Nanobody substitutions against a helix-turn-helix transcriptional regulator

A surface that mixes greasy and polar side chains poses a double problem: a binder must cover the hydrocarbon while replacing the water stripped from neighboring amides and charges. The site examined here, formed by helices and loops of a helix-turn-helix transcriptional regulator from Alphaproteobacteria, was of this kind, and the binder was a nanobody (VHH).

Target sequence, possibly one domain of the protein: MDEIRAVEILAALGNEKRLQIFRLLVQAGHGGLNIGEIQLQLVIPPSTLAHHISALVKGGLVSQDKIGREIICKAKYETLENVFTFMMDQCCAGVLPLERLNA

Starting nanobody: QVQLVETGGGLVQAGGSLRLSCAASGNIGSEVSTGWFRQAPGKQRELVAAINHSEMWVYADSVKGRFTISRDNTKGSVYLQMNSLKPEDTAVYYCAAQATNTRWYDQPYWGRGTQVTVSS

The predicted pose of the binder on its target:
């Protein structure tokens, strides 16, 4: 994971509707939701939802599986975990508490 | 055990009108979103219209200006007024309803559907 990719992923979530979609898919769990179920929960126009889902897929935050006649959306929260792991890498290592403990 | 019952389907000439009704057999919750979906043979089920507890609403582009979704707050019934019907509107119409203010996801309730047929 590099910084540019982390920014792209965070930007994909940096929208009220996309965050709501992602959180809803997390709540749904491994089974995911079809487009209609998301539309019903959020009362969101189809074209607007399609746009936001496309952005989440590009960001690696949502996967879409075709099962029969339906497209099932699932959260890939591992992508978000990887971003947080990247952000927290070397936590406290670059700022030693020596000023507060050795002083 | 909540059941949704759709009524108002039938056969109508192009340019005609129908009014669909969706009634629940029990209490779904305090904040409920209700939607009308339709499925024509060989096509995916698609949203037609939805309305939430605050009476915010959405429509599919294909039905804007022709269809109106509404809620009877006294009875809790949800209606779809369909005007200027076209042969392309021919489908089975399903009502779906879901509680939206819960901490965890509850599956929506679905009706069994009502046939709408628009002849040219």
């Amino acid at each position: 994971m590099d910084e540019i990719r982390a920014v792209e992923i965070l930007a994909a979530l940096g929208n009220e509707k996309r965050l709501q979609i992602f959180r809803l898919l997390v709540q749904a769990g491994h089974g995911g939701l079809n487009i209609g179920e998301i539309q019903l929960q959020l009362v969101i126009p189809p074209s607007t939802l399609a746009h936001h889902i496309s952005a989440l897929v590009k960001g690696g935050l949502v996967s879409q599986d075709k099962i029969g006649r339906e497209i099932i959306c699932k959260a890939k929260y591992e992508t978000l975990e990887n971003v947080f792991t990247f952000m927290m890498d070397q936590c406290c290592a670059g700022v030693l508490p020596l000023e507060r403990l050795n002083a | 055990q909540v059941q949704l019952v759709e009524t108002g389907g039938g056969l109508v000439q192009a340019g005609g009108s129908l009014r669909l009704s969706c009634a629940a057999s029990g209490n779904i919750g305090s904040e409920v979103s209700t939607g009308w979906f339709r499925q024509a043979p060989g096509k995916q089920r698609e949203l037609v219209a939805a309305i939430n507890h605050s009476e915010m609403w959405v429509y599919a582009d294909s039905v804007k200006g022709r269809f109106t979704i509404s809620r009877d707050n006294t009875k809790g019934s949800v209606y779809l007024q369909m005007n200027s019907l076209k042969p392309e509107d021919t489908a089975v119409y399903y009502c779906a309803a879901q509680a939206t203010n819960t901490r965890w996801y509850d599956q929506p309730y679905w009706g069994r559907g009502t046939q709408v047929t628009v002849s040219s």

Residues were numbered sequentially along each chain, not by an antibody convention. Every structure, and every gain, loss or tie in binding, was a computational estimate and not a measurement. Each candidate was built from the running best and compared with it, beginning with a starting design that could not be placed reliably on the target.

(1) The first candidate carried T100W in CDR3, where the threonine had no assignable contacts. This substitution appeared in the model to impair binding. The complex remained uncertain, so no particular interaction of the large indole could be blamed.

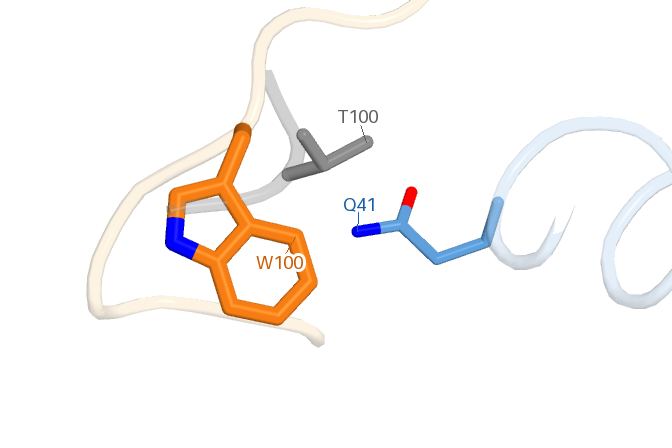
T100W near target Q41, with the old side chain in gray, the new one in orange and target residues in blue. The close-ups each come from a single predicted structure, whose polar contacts are dashed; the text follows the consensus of the predictions, so the two can differ.

(2) Q98R replaced a neutral CDR3 amide, whose partners were likewise unknown, with a positive charge. With it, the binder was predicted to grip the target about the same. No dependable pose emerged, and the glutamine was retained.

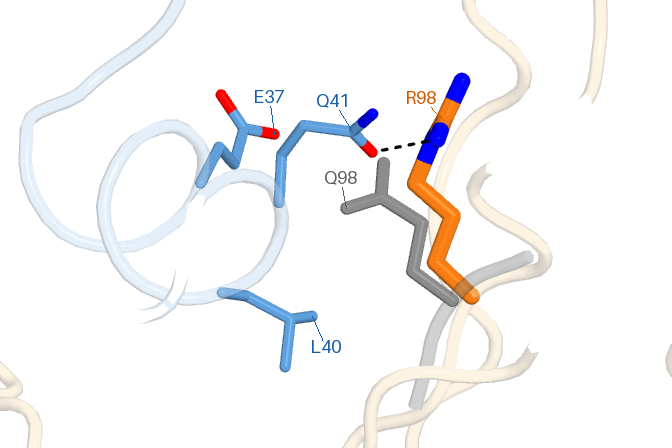
Q98R with target E37, L40 and Q41.

(3) A96L enlarged an alanine at the base of CDR3 that had no established contacts. When it was introduced into the running best, predicted binding was weakened. Leucine may have crowded the foot of the loop, but the placement was too uncertain to tell.

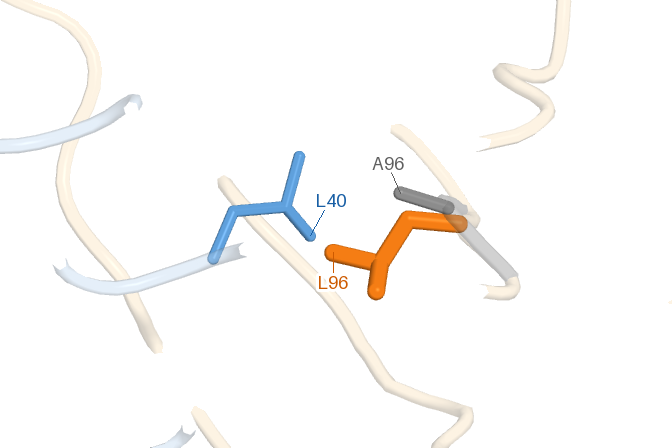
A96L near target L40, with the old binder superimposed on the new pose.

(4) Y105D exchanged a CDR3 aromatic ring, with no defined partners, for a short carboxylate. The modeled effect was to impair binding. This candidate also lacked a trustworthy pose, leaving the cause open.

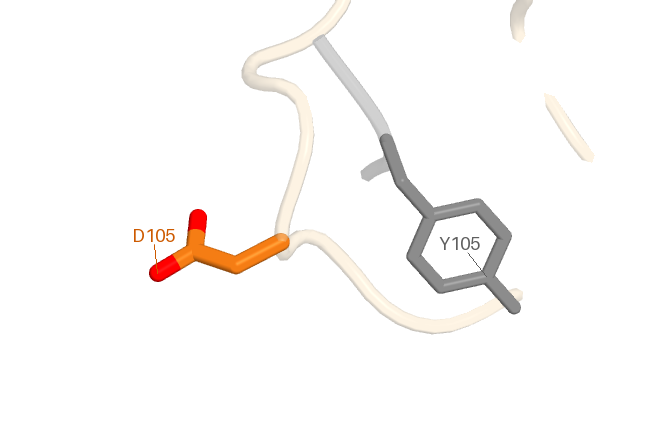
Y105D, with the old binder superimposed on the new pose and no target residue near enough to draw.

(5) S33M put a long, nonpolar side chain in place of a CDR1 serine whose contacts were unresolved. The binder's predicted grip became worse. Its position was still unsettled and offered no explanation, and the starting design remained the running best.

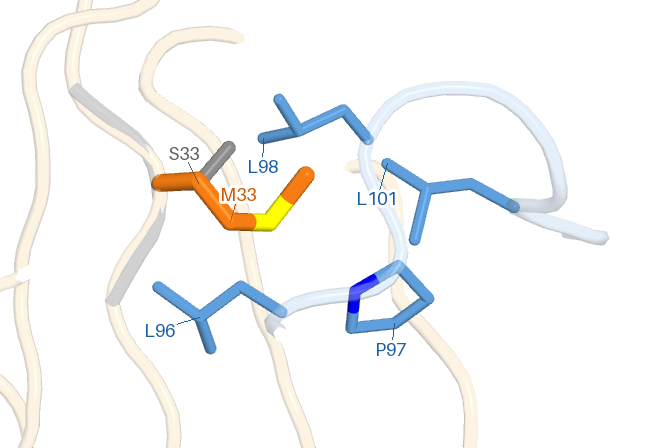
S33M with target L96, P97, L98 and L101, the old binder superimposed on the new pose.

(6) W57H substituted a smaller, more polar ring for a CDR2 tryptophan with no assignable contacts. Predicted binding was improved, and this candidate became the running best. The nanobody could now be placed on the target, although its H57 only grazed target V43. So slight a contact did not explain the gain; removing the indole may have mattered more than adding the imidazole.

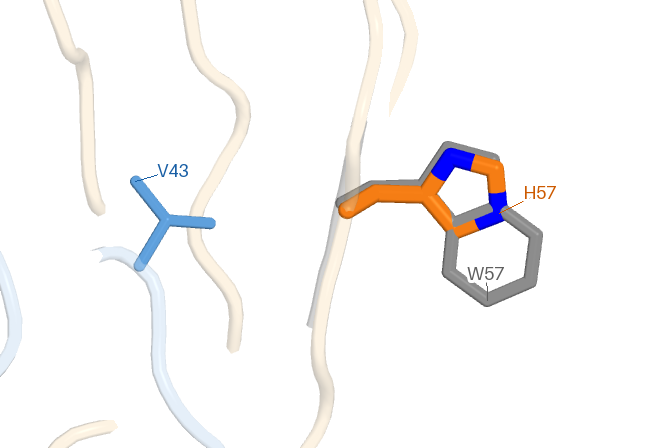
W57H beside target V43.

(7) Y105D was next modeled in the H57 background, where the binder's tyrosine lay against target L33, E37 and Q41 and formed a hydrogen bond with E37. The substitution appeared to impair binding severely, and the pose became unreliable. Aspartate probably sacrificed the ring's packing while bringing a negative charge toward the target's glutamate.

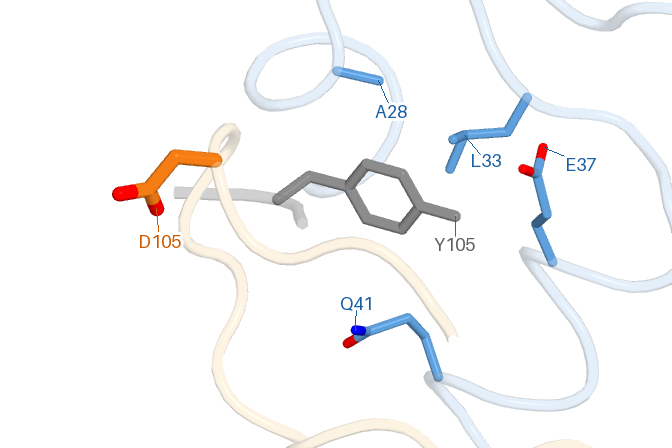
Y105D with target A28, L33, E37 and Q41, the variant superimposed on the earlier pose.

(8) Y105G removed the same side chain altogether, and with it the ring that rested on target L33, E37 and Q41. The binder was predicted to grip far worse, and again could not be placed with confidence. Because glycine added no charge, repulsion was evidently not needed for a large loss; the missing ring was the likelier common cause, perhaps compounded here by a looser backbone.

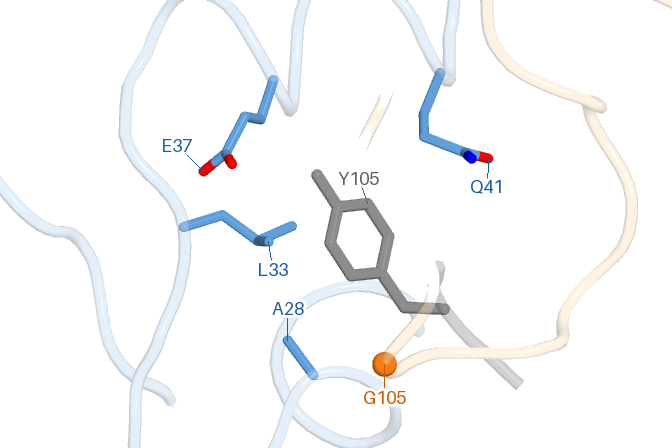
Y105G with target A28, L33, E37 and Q41, the variant superimposed on the earlier pose.

(9) A50R lengthened a CDR2 alanine that made only glancing contact with target V43. When it was introduced, predicted binding was greatly weakened, and no credible pose remained. A bulky, charged group probably found neither room nor a polar partner beside this nonpolar part of the target.

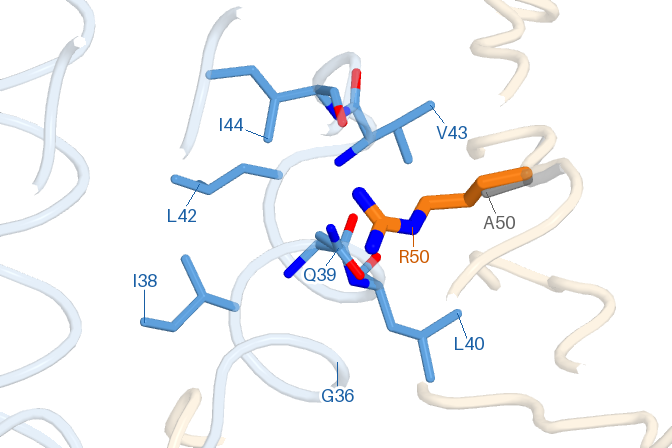
A50R with target residues including Q39, L40, V43 and I44, the variant superimposed on the earlier pose.

(10) Q98S shortened the binder's glutamine, which packed against target L40 and Q41 and was hydrogen-bonded to Q41. In the model it enhanced binding, and it was carried forward alongside W57H. Serine preserved the L40 contact and the hydrogen bond while giving up the packing on Q41. The contacts alone did not account for the gain, though a shorter side chain may have let CDR3 settle more easily.

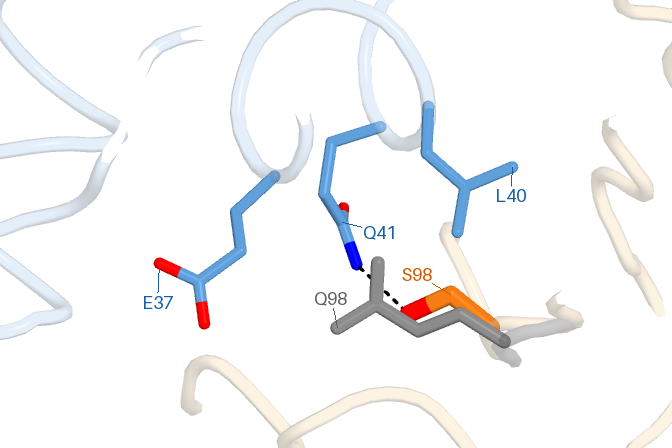
Q98S with target E37, L40 and Q41.

(11) V58A trimmed a CDR2 valine that rested on the target loop at V43, I44 and P45. With this substitution the binder was predicted to grip far better, and the candidate became the running best. Alanine touched the same loop residues, while the backbone of binder T102 and R103, in CDR3, gained hydrogen bonds to target Q27. Removing the valine's branches may have reseated the nanobody enough to benefit another part of the interface.

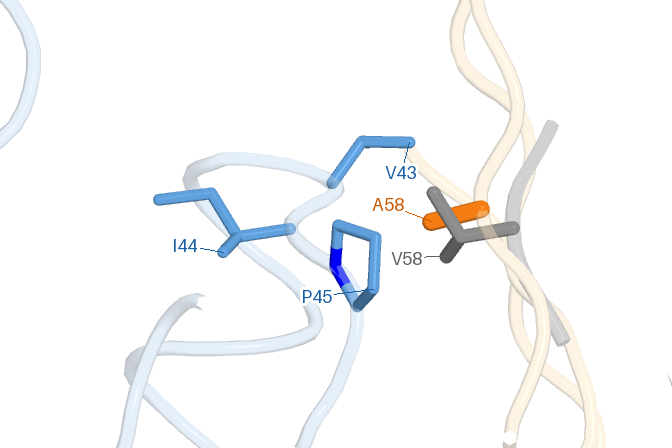
V58A against target V43, I44 and P45.

(12) Y105Q replaced the tyrosine, which now packed against target Q27, L33, E37 and Q41, with a flexible amide. Predicted binding was weakened. Glutamine found no lasting contact with the target. Binder F37 gained packing on target L40, but binder S33 and S98 lost theirs, and the hydrogen bond from binder Q44 to the backbone of target R69 disappeared. Hydrogen-bonding capacity apparently could not stand in for the ring's broad face.

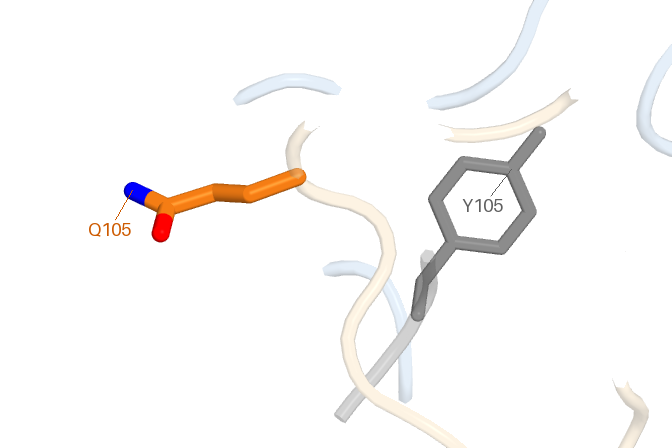
Y105Q, with the old binder superimposed on the new pose and no target residue near enough to draw.

(13) A58M extended the binder's alanine where it met target V43, I44 and P45. The modeled result was impaired binding. Methionine kept V43 and I44 but touched P46 instead of P45. Binder F37, Q44 and Y105 gained packing on target L40, R69 and A28, respectively. Against this, binder L47 left target P46, binder Y105 left target E37, and the backbone of binder T102 lost its bond to target Q27. Together with the valine result, this suggested that extra bulk here shifted the nanobody out of its preferred seat.

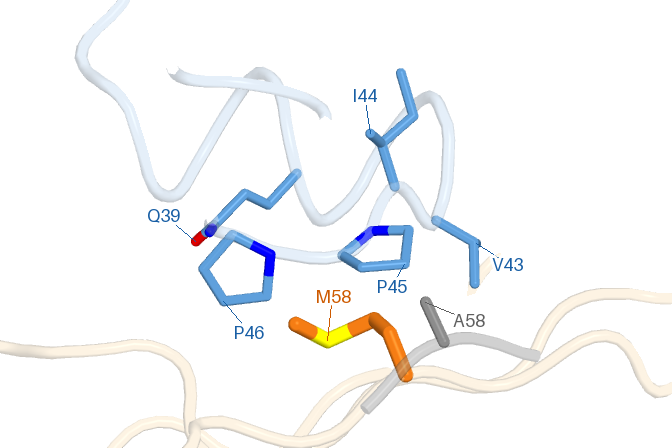
A58M with target Q39, V43, I44, P45 and P46.

(14) Y105S kept a hydroxyl but discarded the ring that covered target Q27, L33, E37 and Q41. The binder's predicted grip was far worse. Serine made no persistent contact, and although binder W104 gained packing on target L24 and Q41, backbone hydrogen bonds were lost from binder A99 to target Q41 and from binder T102 and R103 to target Q27. The tyrosine therefore seemed to position CDR3 as well as to supply contact surface.

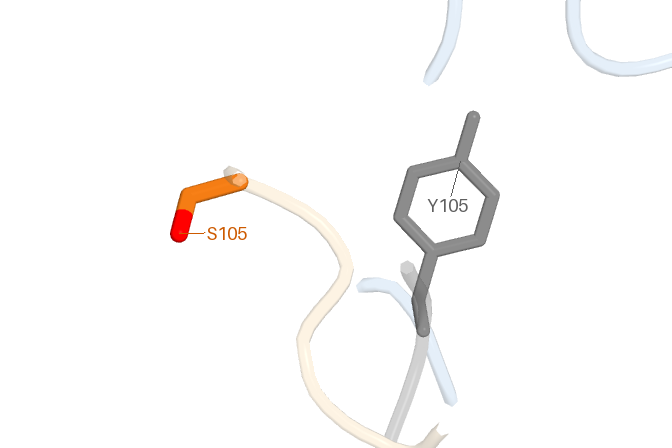
Y105S, with the old binder superimposed on the new pose and no target residue near enough to draw.

(15) S98R lengthened the binder's serine, which in the running best lay against target L40. When it was introduced, predicted binding was greatly weakened. Arginine retained L40 and formed a hydrogen bond with target Q41, yet the backbone bonds of binder A99, T102 and R103 were lost. Its bulk probably displaced the loop. Arginine had been about neutral against glutamine in candidate 2, perhaps because both were long and that design had no settled interface to disturb.

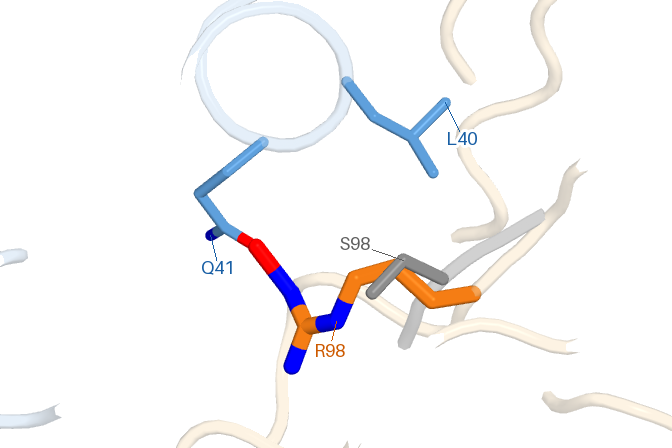
S98R with target L40 and Q41.

(16) Y105R offered a long, positive side chain in place of the ring lying on target Q27, L33, E37 and Q41. It appeared in the model to impair binding. Arginine might have paired with target E37, but made no stable contact. Binder W104 again packed against target L24 and Q41, while the bonds from binder T102 and R103 to target Q27, and from binder Q44 to target R69, were lost. Complementary charge seemed no substitute for aromatic shape.

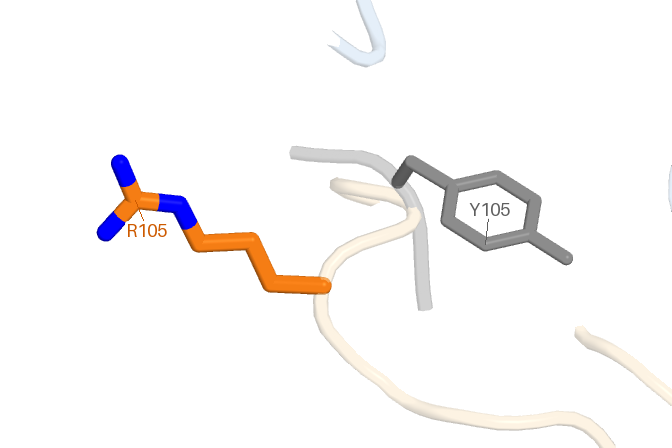
Y105R, with the old binder superimposed on the new pose and no target residue near enough to draw.

The best design overall was candidate 11, combining W57H, Q98S and V58A. It was predicted to bind far better than the starting design, with moderate confidence in the modeled interface.

Final nanobody: QVQLVETGGGLVQAGGSLRLSCAASGNIGSEVSTGWFRQAPGKQRELVAAINHSEMHAYADSVKGRFTISRDNTKGSVYLQMNSLKPEDTAVYYCAASATNTRWYDQPYWGRGTQVTVSS

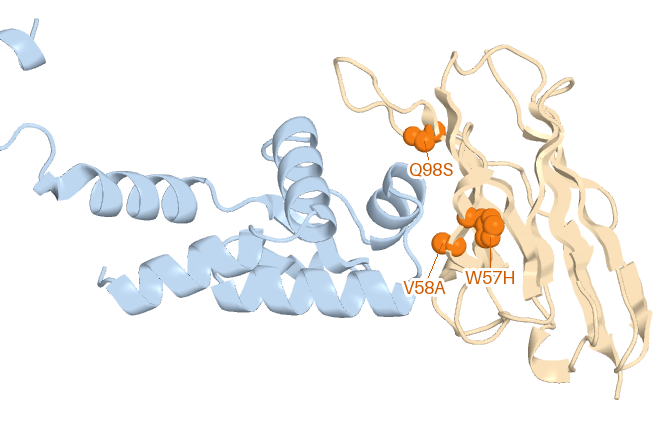
The final complex, with the target in pale blue, the binder in pale orange and the side chains that differ from the start as orange spheres.

The predictions favored a binder that covered target L40 and satisfied the nearby amides. Binder S33, S98 and P108 packed against L40, with S33 also bonded to its backbone. The CDR3 backbone bonded to target Q41 through A99 and to target Q27 through T102 and R103, while binder T100 rested on Q41. At the target's V43–P45 loop, binder N52 and A58 supplied the packing. The framework also contributed, although these positions were not varied: binder F37 met target G36, binder L47 met target Q39 and P46, and binder Q44 and D61 formed hydrogen bonds with the target's R69 backbone and S47, respectively.

In side chains, the predictions favored tyrosine at binder position 105, spanning target Q27, L33, E37 and Q41, over every replacement tried, though no other aromatic was tested. They also favored small residues at binder positions 50, 58 and 98, and histidine over tryptophan at 57. They argued against removing the ring at 105, placing arginine at 50 or 98, or adding bulk at 58, and against accepting a new side-chain contact at the cost of the CDR3 backbone's hydrogen bonds.